# Substitutions in a helical minibinder against a Clostridium XRE family regulator

The target, an XRE family transcriptional regulator from Clostridium: MKFNINKLSTVINEDFSGNYKAFATEINVNSTTVYRILTGRSNAGEKFIANFMLFCNSKKYKFEDFIFLR

The starting minibinder, 80 residues long: LERLLRRFRKLLRKLRKLAKKSEAGEILLEYAQFVFRLAQYLVRQANANPGDKAYARAVASAIRTQIAYRTEMRRRVRAQ

Computed backbone of the complex, before any changes:
């Protein structure tokens, strides 16, 4: 399974003006974790994905739009 | 929530058999394994935070995501 980093980047740019630290605070994850995921240094694990799902549910985003089918 | 995890474990056993038979089955198994780990994490968070219903709602989101993924895979098979 692959997480769509490009769509995540778009959300941060549009809704947080590129401020990934503000995004990390909003979804209750470490900003370093967000940075590593955005740059491809780390895969998005289940903890990040769970917090992102909570964020999507609080907004109008559909979580399944961020997941690649193989 | 614990009953849901038991049902997911049974589904994974069935999907492991299907994965031996087709590439489509392998893809579904890989995704279902991730959704299971995600559901386990969310159930643990819900148990640790019983006053916060957001975690339980997220379990429902994980289920919707699994259904959407399975539906998409069926559409891809028919479009071949």
């Amino acid at each position: 399974m692959k997480f769509n980093i490009n769509k995540l980047s778009t959300v941060i740019n549009e809704d947080f003006s590129g401020n990934y630290k503000a995004f990390a605070t909003e979804i209750n994850v470490n900003s370093t974790t967000v940075y590593r995921i955005l740059t491809g240094r780390s895969n998005a694990g289940e903890k990040f994905i769970a917090n992102f799902m909570l964020f999507c549910n609080s907004k109008k985003y559909k979580f399944e739009d961020f997941i690649f089918l193989r | 929530l614990e009953r849901l995890l038991r049902r997911f474990r049974k589904l994974l056993r069935k999907l492991r058999k299907l994965a031996k038979k087709s590439e489509a089955g392998e893809i579904l198994l890989e995704y279902a394994q991730f959704v299971f780990r995600l559901a386990q994490y969310l159930v643990r968070q819900a148990n640790a935070n019983p006053g916060d219903k957001a975690y339980a709602r997220a379990v429902a989101s994980a289920i919707r995501t699994q259904i959407a993924y399975r539906t998409e895979m069926r559409r891809r098979v028919r479009a071949q």

The site on the target has two parts. A helix presents the nonpolar Ile49, Ala50, Met53 and Leu54, with Glu46 and Lys47 at one end and Asn57 at the other. Beside it lie Phe63, Glu64 and Ile67, together with Met1, Leu69 and Arg70 from the two ends of the chain. The starting binder covers this surface with helices 2 and 3.

All structures and binding effects here are computed, not measured. Each mutant is built on, and compared with, the best design so far, called the reference.

## Arg37→Lys

According to the prediction, Arg37→Lys binds about as well as the starting design, which remains the reference. Both side chains, on helix 2, only graze the target's Glu46, and the exchange keeps a positive charge near that carboxylate.

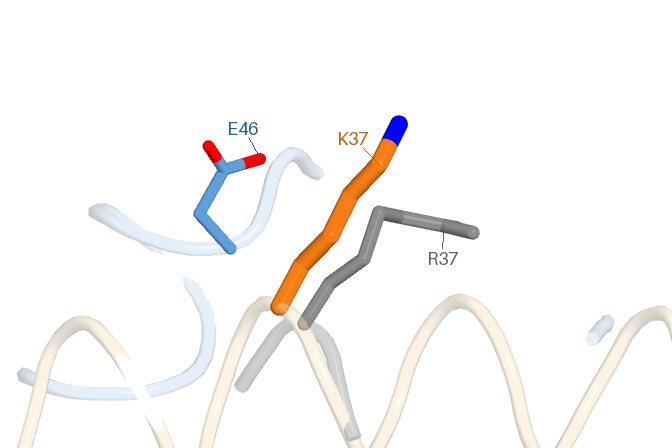
Arg37→Lys beside target Glu46, with the old side chain gray, the new one orange and the target residue blue. Throughout, dashed lines are the polar contacts of just the one model drawn; the description keeps to bonds found in a majority of the models.

## Arg6→Lys

Predicted binding is essentially unchanged by Arg6→Lys. Neither residue makes a lasting contact with the target from this position on helix 1, and Arg6 stays.

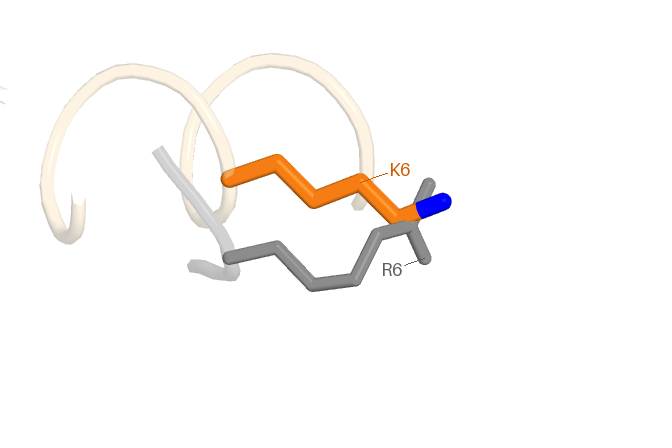
Arg6→Lys, with no target residue near enough to be drawn.

## Glu23→Gln

Against the reference, Glu23→Gln is computed to bind about equally well. Neither the acid nor the amide engages the target steadily from helix 2. The binder's Arg76 gains a hydrogen bond to the backbone of target Leu69, without evident benefit, so Glu23 is retained.

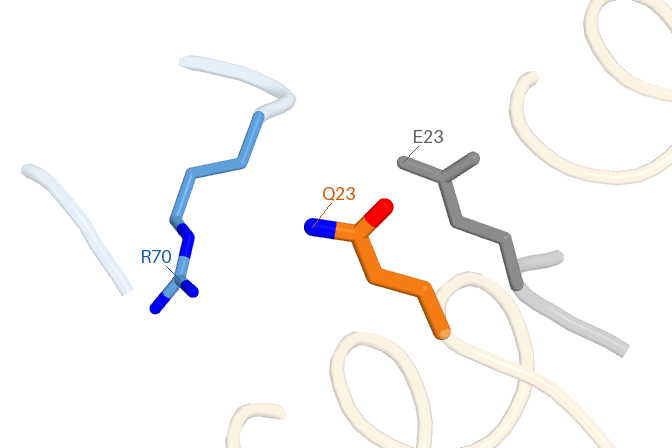
Glu23→Gln, shown with target Arg70.

## Ala58→Gln/Met73→Gln

The Ala58→Gln/Met73→Gln mutant is expected to bind much as the reference does. On helix 3, Ala58 lightly touches target Met53, Leu54 and Asn57, whereas Gln58 brushes only Leu54. Gln73 just reaches target Lys62, where methionine had no steady partner.

The binder shifts, bringing its Phe34 against target Phe63 and its Tyr41 and Arg44 against target Glu46, the arginine in a salt bridge. In exchange, its Tyr31, Leu38 and Tyr41 leave target Met1, Met53 and Ala50, respectively. Gains and losses appear to cancel, and neither substitution is kept.

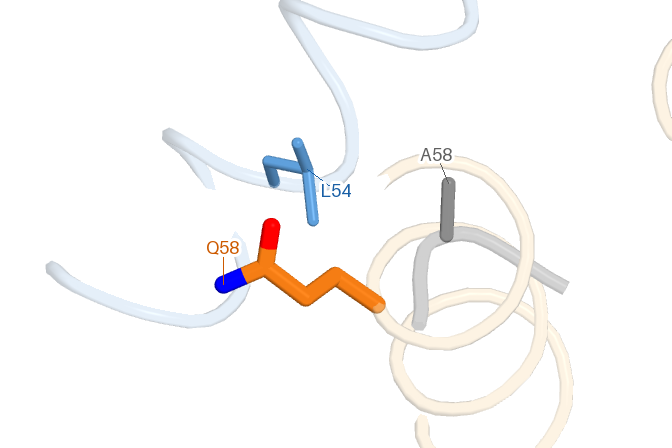
Ala58→Gln near target Leu54, with the old binder laid onto the new pose.

## Phe34→Tyr/Arg57→Leu

Modelled with the target, Phe34→Tyr/Arg57→Leu is a weaker binder and is set aside. In the reference, Phe34 on helix 2 rests against target Met1 and Ile49, while Arg57 on helix 3 only skims target Asn57. The mutant cannot be placed reliably. A hydroxyl may be unwelcome among the ring's nonpolar neighbours, but the two substitutions cannot be separated here.

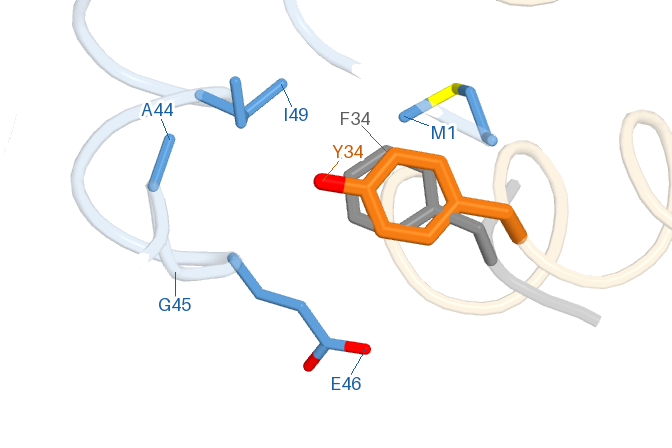
Phe34→Tyr among target Met1, Ala44, Gly45, Glu46 and Ile49.

## Arg76→Tyr

The prediction has Arg76→Tyr binding worse than the reference. Arg76, late in helix 3, lies against target Leu69, and with tyrosine no dependable arrangement of the complex emerges. Perhaps a rigid ring cannot follow the surface as the flexible arginine does. Arg76 stays.

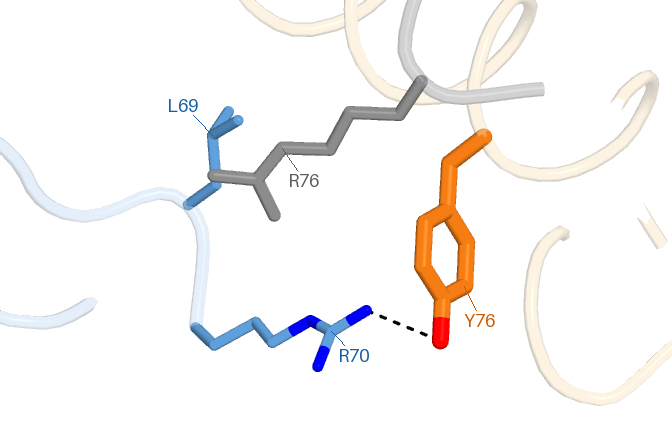
Arg76→Tyr beside target Leu69 and Arg70.

## Ala39→Val/Ser61→Glu

Predicted binding is greatly improved by Ala39→Val/Ser61→Glu, which becomes the reference. Ser61 on helix 3 hydrogen-bonds to target Asn57. Glutamate keeps that bond and also lays its longer side chain against target Met53, plausibly suiting a spot where polar and nonpolar surfaces meet. The binder's Arg76 gains a hydrogen bond to the backbone of target Arg70.

Position 39 on helix 2 has no steady target contact before or after. Valine could still act within the binder's fold, so this mutant alone does not assign the credit.

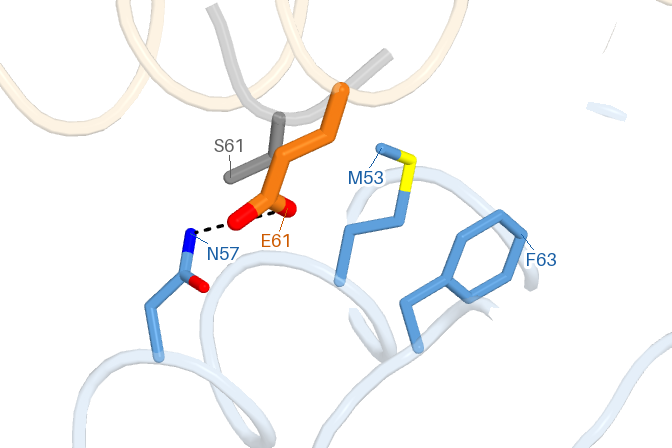
Ser61→Glu with target Met53, Asn57 and Phe63.

## Thr65→Val

Compared with the new reference, Thr65→Val is predicted to bind about equally well. Thr65 on helix 3 sits against target Glu64 and Ile67, while the similarly shaped valine touches these and Phe63 only lightly. The hydroxyl seems dispensable in this pose, but removing it gains nothing, and threonine stays.

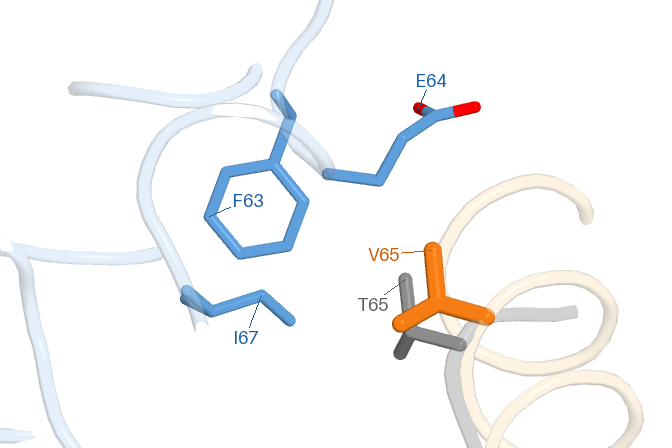
Thr65→Val facing target Phe63, Glu64 and Ile67.

## Phe34→Tyr/Tyr41→Phe

The Phe34→Tyr/Tyr41→Phe mutant is expected to bind far worse and is dropped. In the reference, Phe34 fits against target Met1, Gly45, Glu46 and Ile49, and Tyr41, two turns along helix 2, covers target Lys47 and Ala50. Moving the hydroxyl from one ring to the other leaves no trustworthy pose. Tyr34 has now appeared in two weakened mutants, which casts suspicion on it, although the loss of the Tyr41 hydroxyl may also matter.

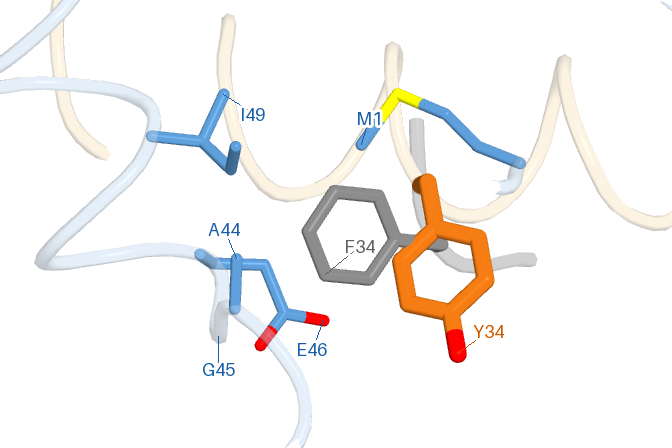
Phe34→Tyr with target Met1, Ala44, Gly45, Glu46 and Ile49.

## Glu61→Ser

In the modelled complex, Glu61→Ser makes a weaker binder. Serine still hydrogen-bonds to target Asn57 but gives up the contact with target Met53, and a new contact between binder Ile27 and target Arg70 does not compensate. Because Val39 is still present, this reversion isolates a contribution from Glu61, plausibly through its greater reach. Glutamate is kept.

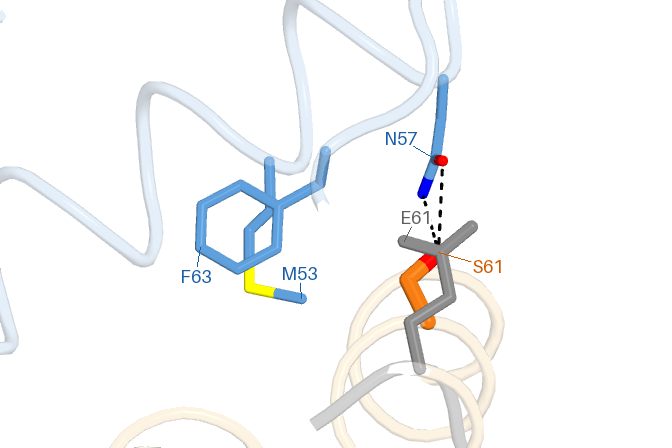
Glu61→Ser near target Met53, Asn57 and Phe63.

## Ala58→Phe/Glu61→Tyr

According to the prediction, Ala58→Phe/Glu61→Tyr binds far worse than the reference. It replaces an alanine that grazes target Met53 and Leu54, along with the glutamate that spans target Met53 and Asn57. The complex is too uncertain to read, but two rings on successive turns may be more than fits against the target helix. Neither is adopted.

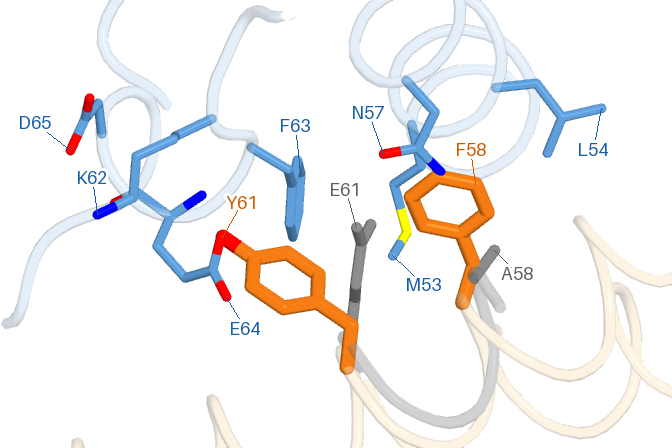
Ala58→Phe/Glu61→Tyr laid onto the earlier pose, with target residues including Met53, Leu54, Asn57 and Phe63.

## Glu72→Gln

Computed binding is about the same with Glu72→Gln. Glu72 on helix 3 leans on target Leu69, and glutamine makes a lighter contact there. Leucine offers no charge to pair with, which may explain why neutralizing the acid matters little. Glu72 remains.

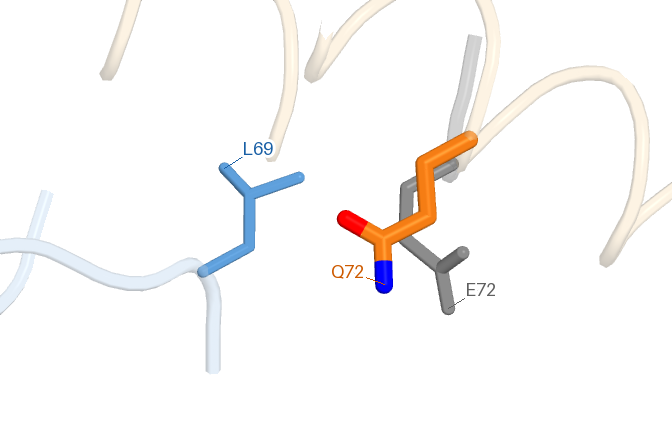
Glu72→Gln beside target Leu69.

## Phe34→His/Arg64→Ala

Relative to the reference, Phe34→His/Arg64→Ala is predicted to bind worse and is not kept. Histidine contacts target Met1 and hydrogen-bonds to its backbone, but loses target Gly45, Glu46 and Ile49. The binder's Tyr41 moves against target Glu46, while its Arg37 loses a salt bridge to that residue. Position 64 on helix 3 has no steady target contact in either form, so the smaller, more polar ring is the likelier cause, though it is not isolated here.

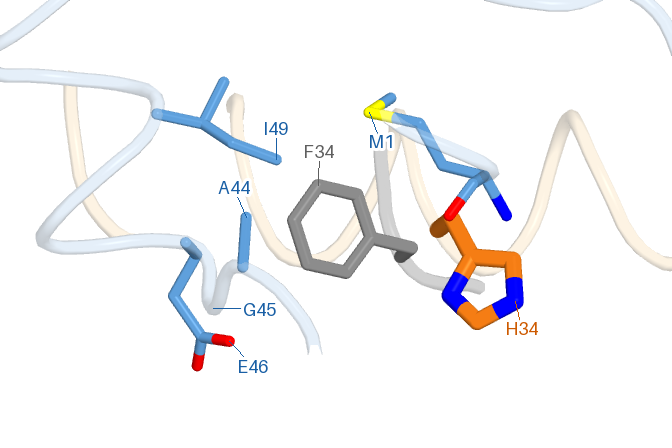
Phe34→His among target Met1, Ala44, Gly45, Glu46 and Ile49.

## Ala62→Trp

The Ala62→Trp mutant is expected to bind worse. Ala62 on helix 3 only just meets target Met53, whereas tryptophan presses against Met53 and Asn57, and the pose shifts. Binder Tyr31 gains target Leu69, and binder Tyr69 and Arg70 reach target Glu64, the arginine through a salt bridge.

However, binder Phe34 leaves target Gly45 and Glu46, and binder Glu61 loses its hydrogen bond to target Asn57. The indole seems to act as a wedge, costing more than it adds. Ala62 stays.

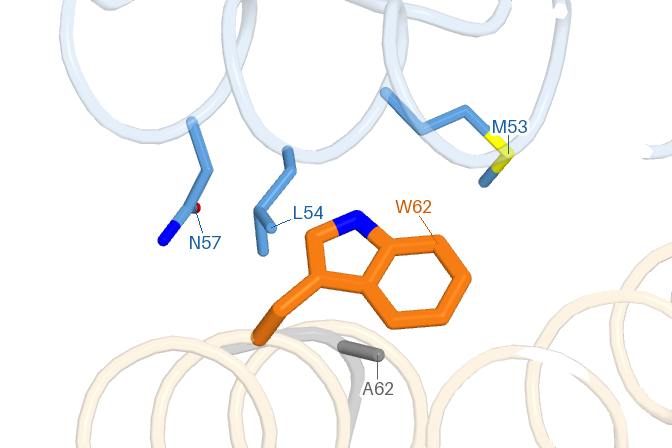
Ala62→Trp with target Met53, Leu54 and Asn57, the old binder laid onto the new pose.

## Phe34→Leu/Glu61→Ser

As modelled, Phe34→Leu/Glu61→Ser is a much weaker binder and is discarded. No reliable placement is found. Serine alone already cost the contact with target Met53, and the larger loss here suggests that leucine, though hydrophobic, cannot replace the flat ring against target Met1, Gly45, Glu46 and Ile49.

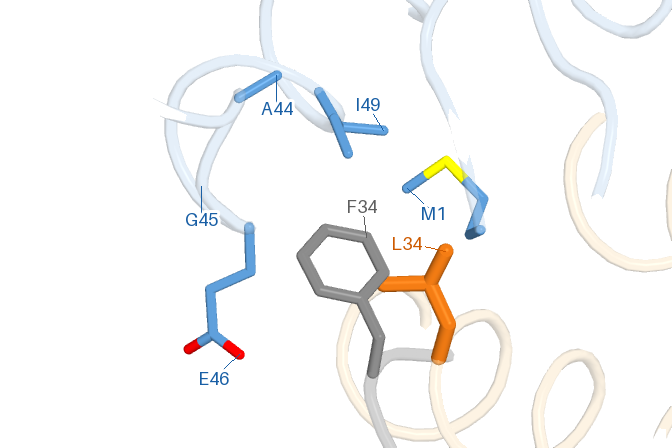
Phe34→Leu with target Met1, Ala44, Gly45, Glu46 and Ile49.

## Leu42→Tyr

The prediction puts Leu42→Tyr far below the reference in binding. Leu42 on helix 2 sits against target Ala50, whose small side chain lets the helices approach closely. Tyrosine may simply be too long for that space, although the mutant gives no credible complex in which to check. Leucine is retained.

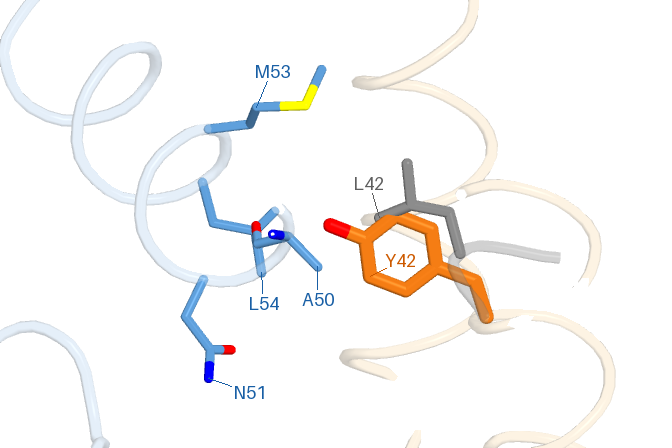
Leu42→Tyr opposite target Ala50, Asn51, Met53 and Leu54.

## Tyr69→Arg

Predicted binding is greatly improved by Tyr69→Arg, which becomes the reference. Tyr69 on helix 3 lay against target Leu69. Arginine instead runs along target Glu64 and forms a salt bridge with it.

The binder settles into a shifted pose, its Tyr31 now covering target Glu64 and Leu69 and its Leu38 reaching target Phe63. It gives up the contacts of Phe34 with target Gly45 and of Arg76 with target Leu69, as well as the hydrogen bond from Glu61 to target Asn57. The gain plausibly comes from pairing a target charge while another tyrosine takes over the nonpolar contact.

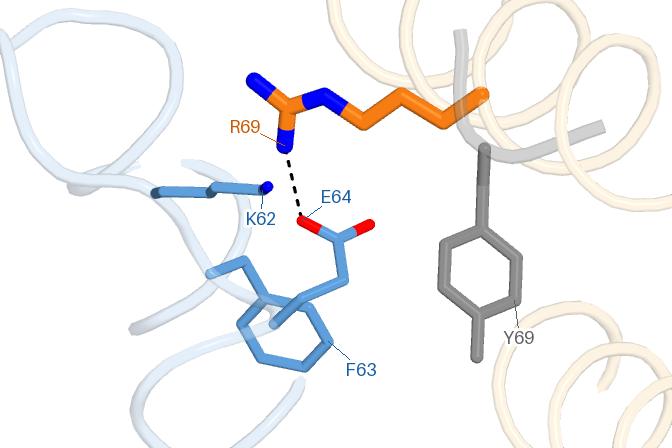
Tyr69→Arg with target Lys62, Phe63 and Glu64, the old binder laid onto the new pose.

## Phe34→His

Against this reference, Phe34→His is computed to bind far worse. Phenylalanine contacts target Met1, Glu46 and Ile49, and histidine keeps only Met1. With no accompanying substitution, the loss belongs to position 34, which appears to need a full-sized nonpolar ring. Phe34 stays.

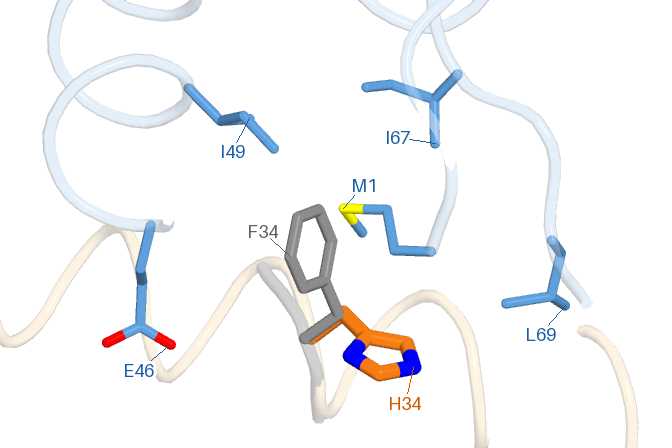
Phe34→His with target Met1, Glu46, Ile49, Ile67 and Leu69.

## Tyr41→Gln

The Tyr41→Gln mutant is expected to bind far worse and is not adopted. Tyr41 lies across target Lys47 and Ala50, and with glutamine the binder has no well-defined position. A flexible amide presumably cannot cover the lysine's methylenes and the alanine's methyl group as a broad ring can.

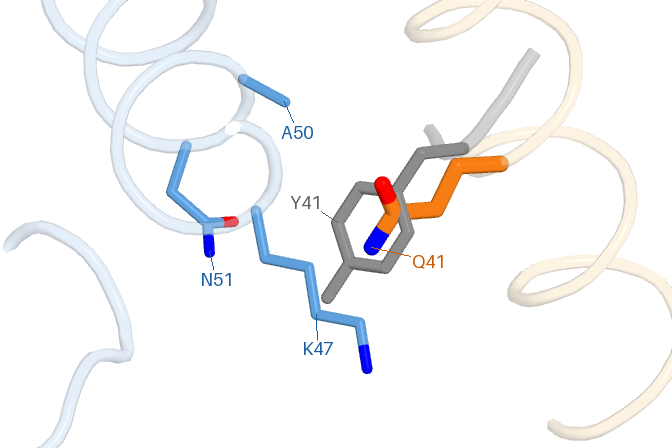
Tyr41→Gln laid onto the earlier pose, with target Lys47, Ala50 and Asn51.

## Ala39→Val/Ser61→Glu/Tyr69→Arg

The best design carries these three substitutions and is predicted to bind far better than the start, with a confidently modelled interface.

Its sequence: LERLLRRFRKLLRKLRKLAKKSEAGEILLEYAQFVFRLVQYLVRQANANPGDKAYARAVAEAIRTQIARRTEMRRRVRAQ

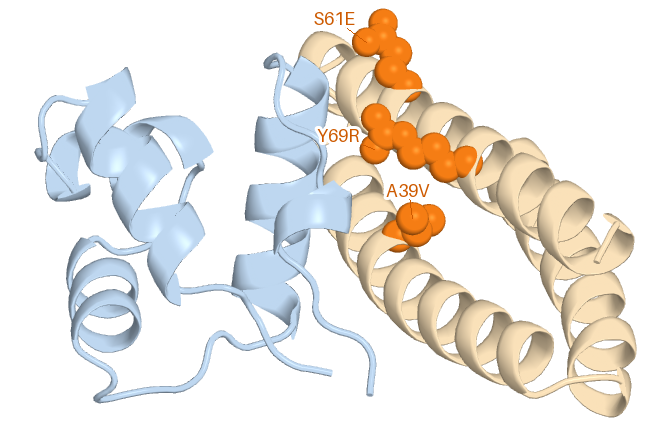
The whole final complex, with the target pale blue, the binder pale orange and the side chains that differ from the start as orange spheres.

## What this target wants from a binder

The predictions favor a largely nonpolar stripe on helix 2, made of Phe34, Leu38, Tyr41 and Leu42, laid along the target helix from Glu46 to Leu54. Position 34 does best as phenylalanine: every mutant with tyrosine, leucine or histidine there fares worse, although only histidine is tested alone. Tyrosine is preferred to glutamine at 41, and leucine to tyrosine at 42. Nearby, binder Ile27 and Tyr31 cover the target's tail around Leu69.

Around this core, the models favor complementary charges, most clearly binder Arg69 against target Glu64, which the binder's Gln66 and Arg70 also engage. Binder Arg37 pairs with target Glu46, and binder Glu23 and Glu30 with target Arg70. Glutamate outperforms serine at 61 before the final shift in pose, but it is not among the main contacts afterwards, when binder Thr65 supplies the hydrogen bond to target Asn57. Val39 is carried along without a demonstrated role.

Conservative changes at the rim or away from the interface make little predicted difference. What the predictions argue against is adding polarity to the nonpolar stripe or bulk where the helices approach closely, as with tyrosine at 42, tryptophan at 62, or rings at 58 and 61 together.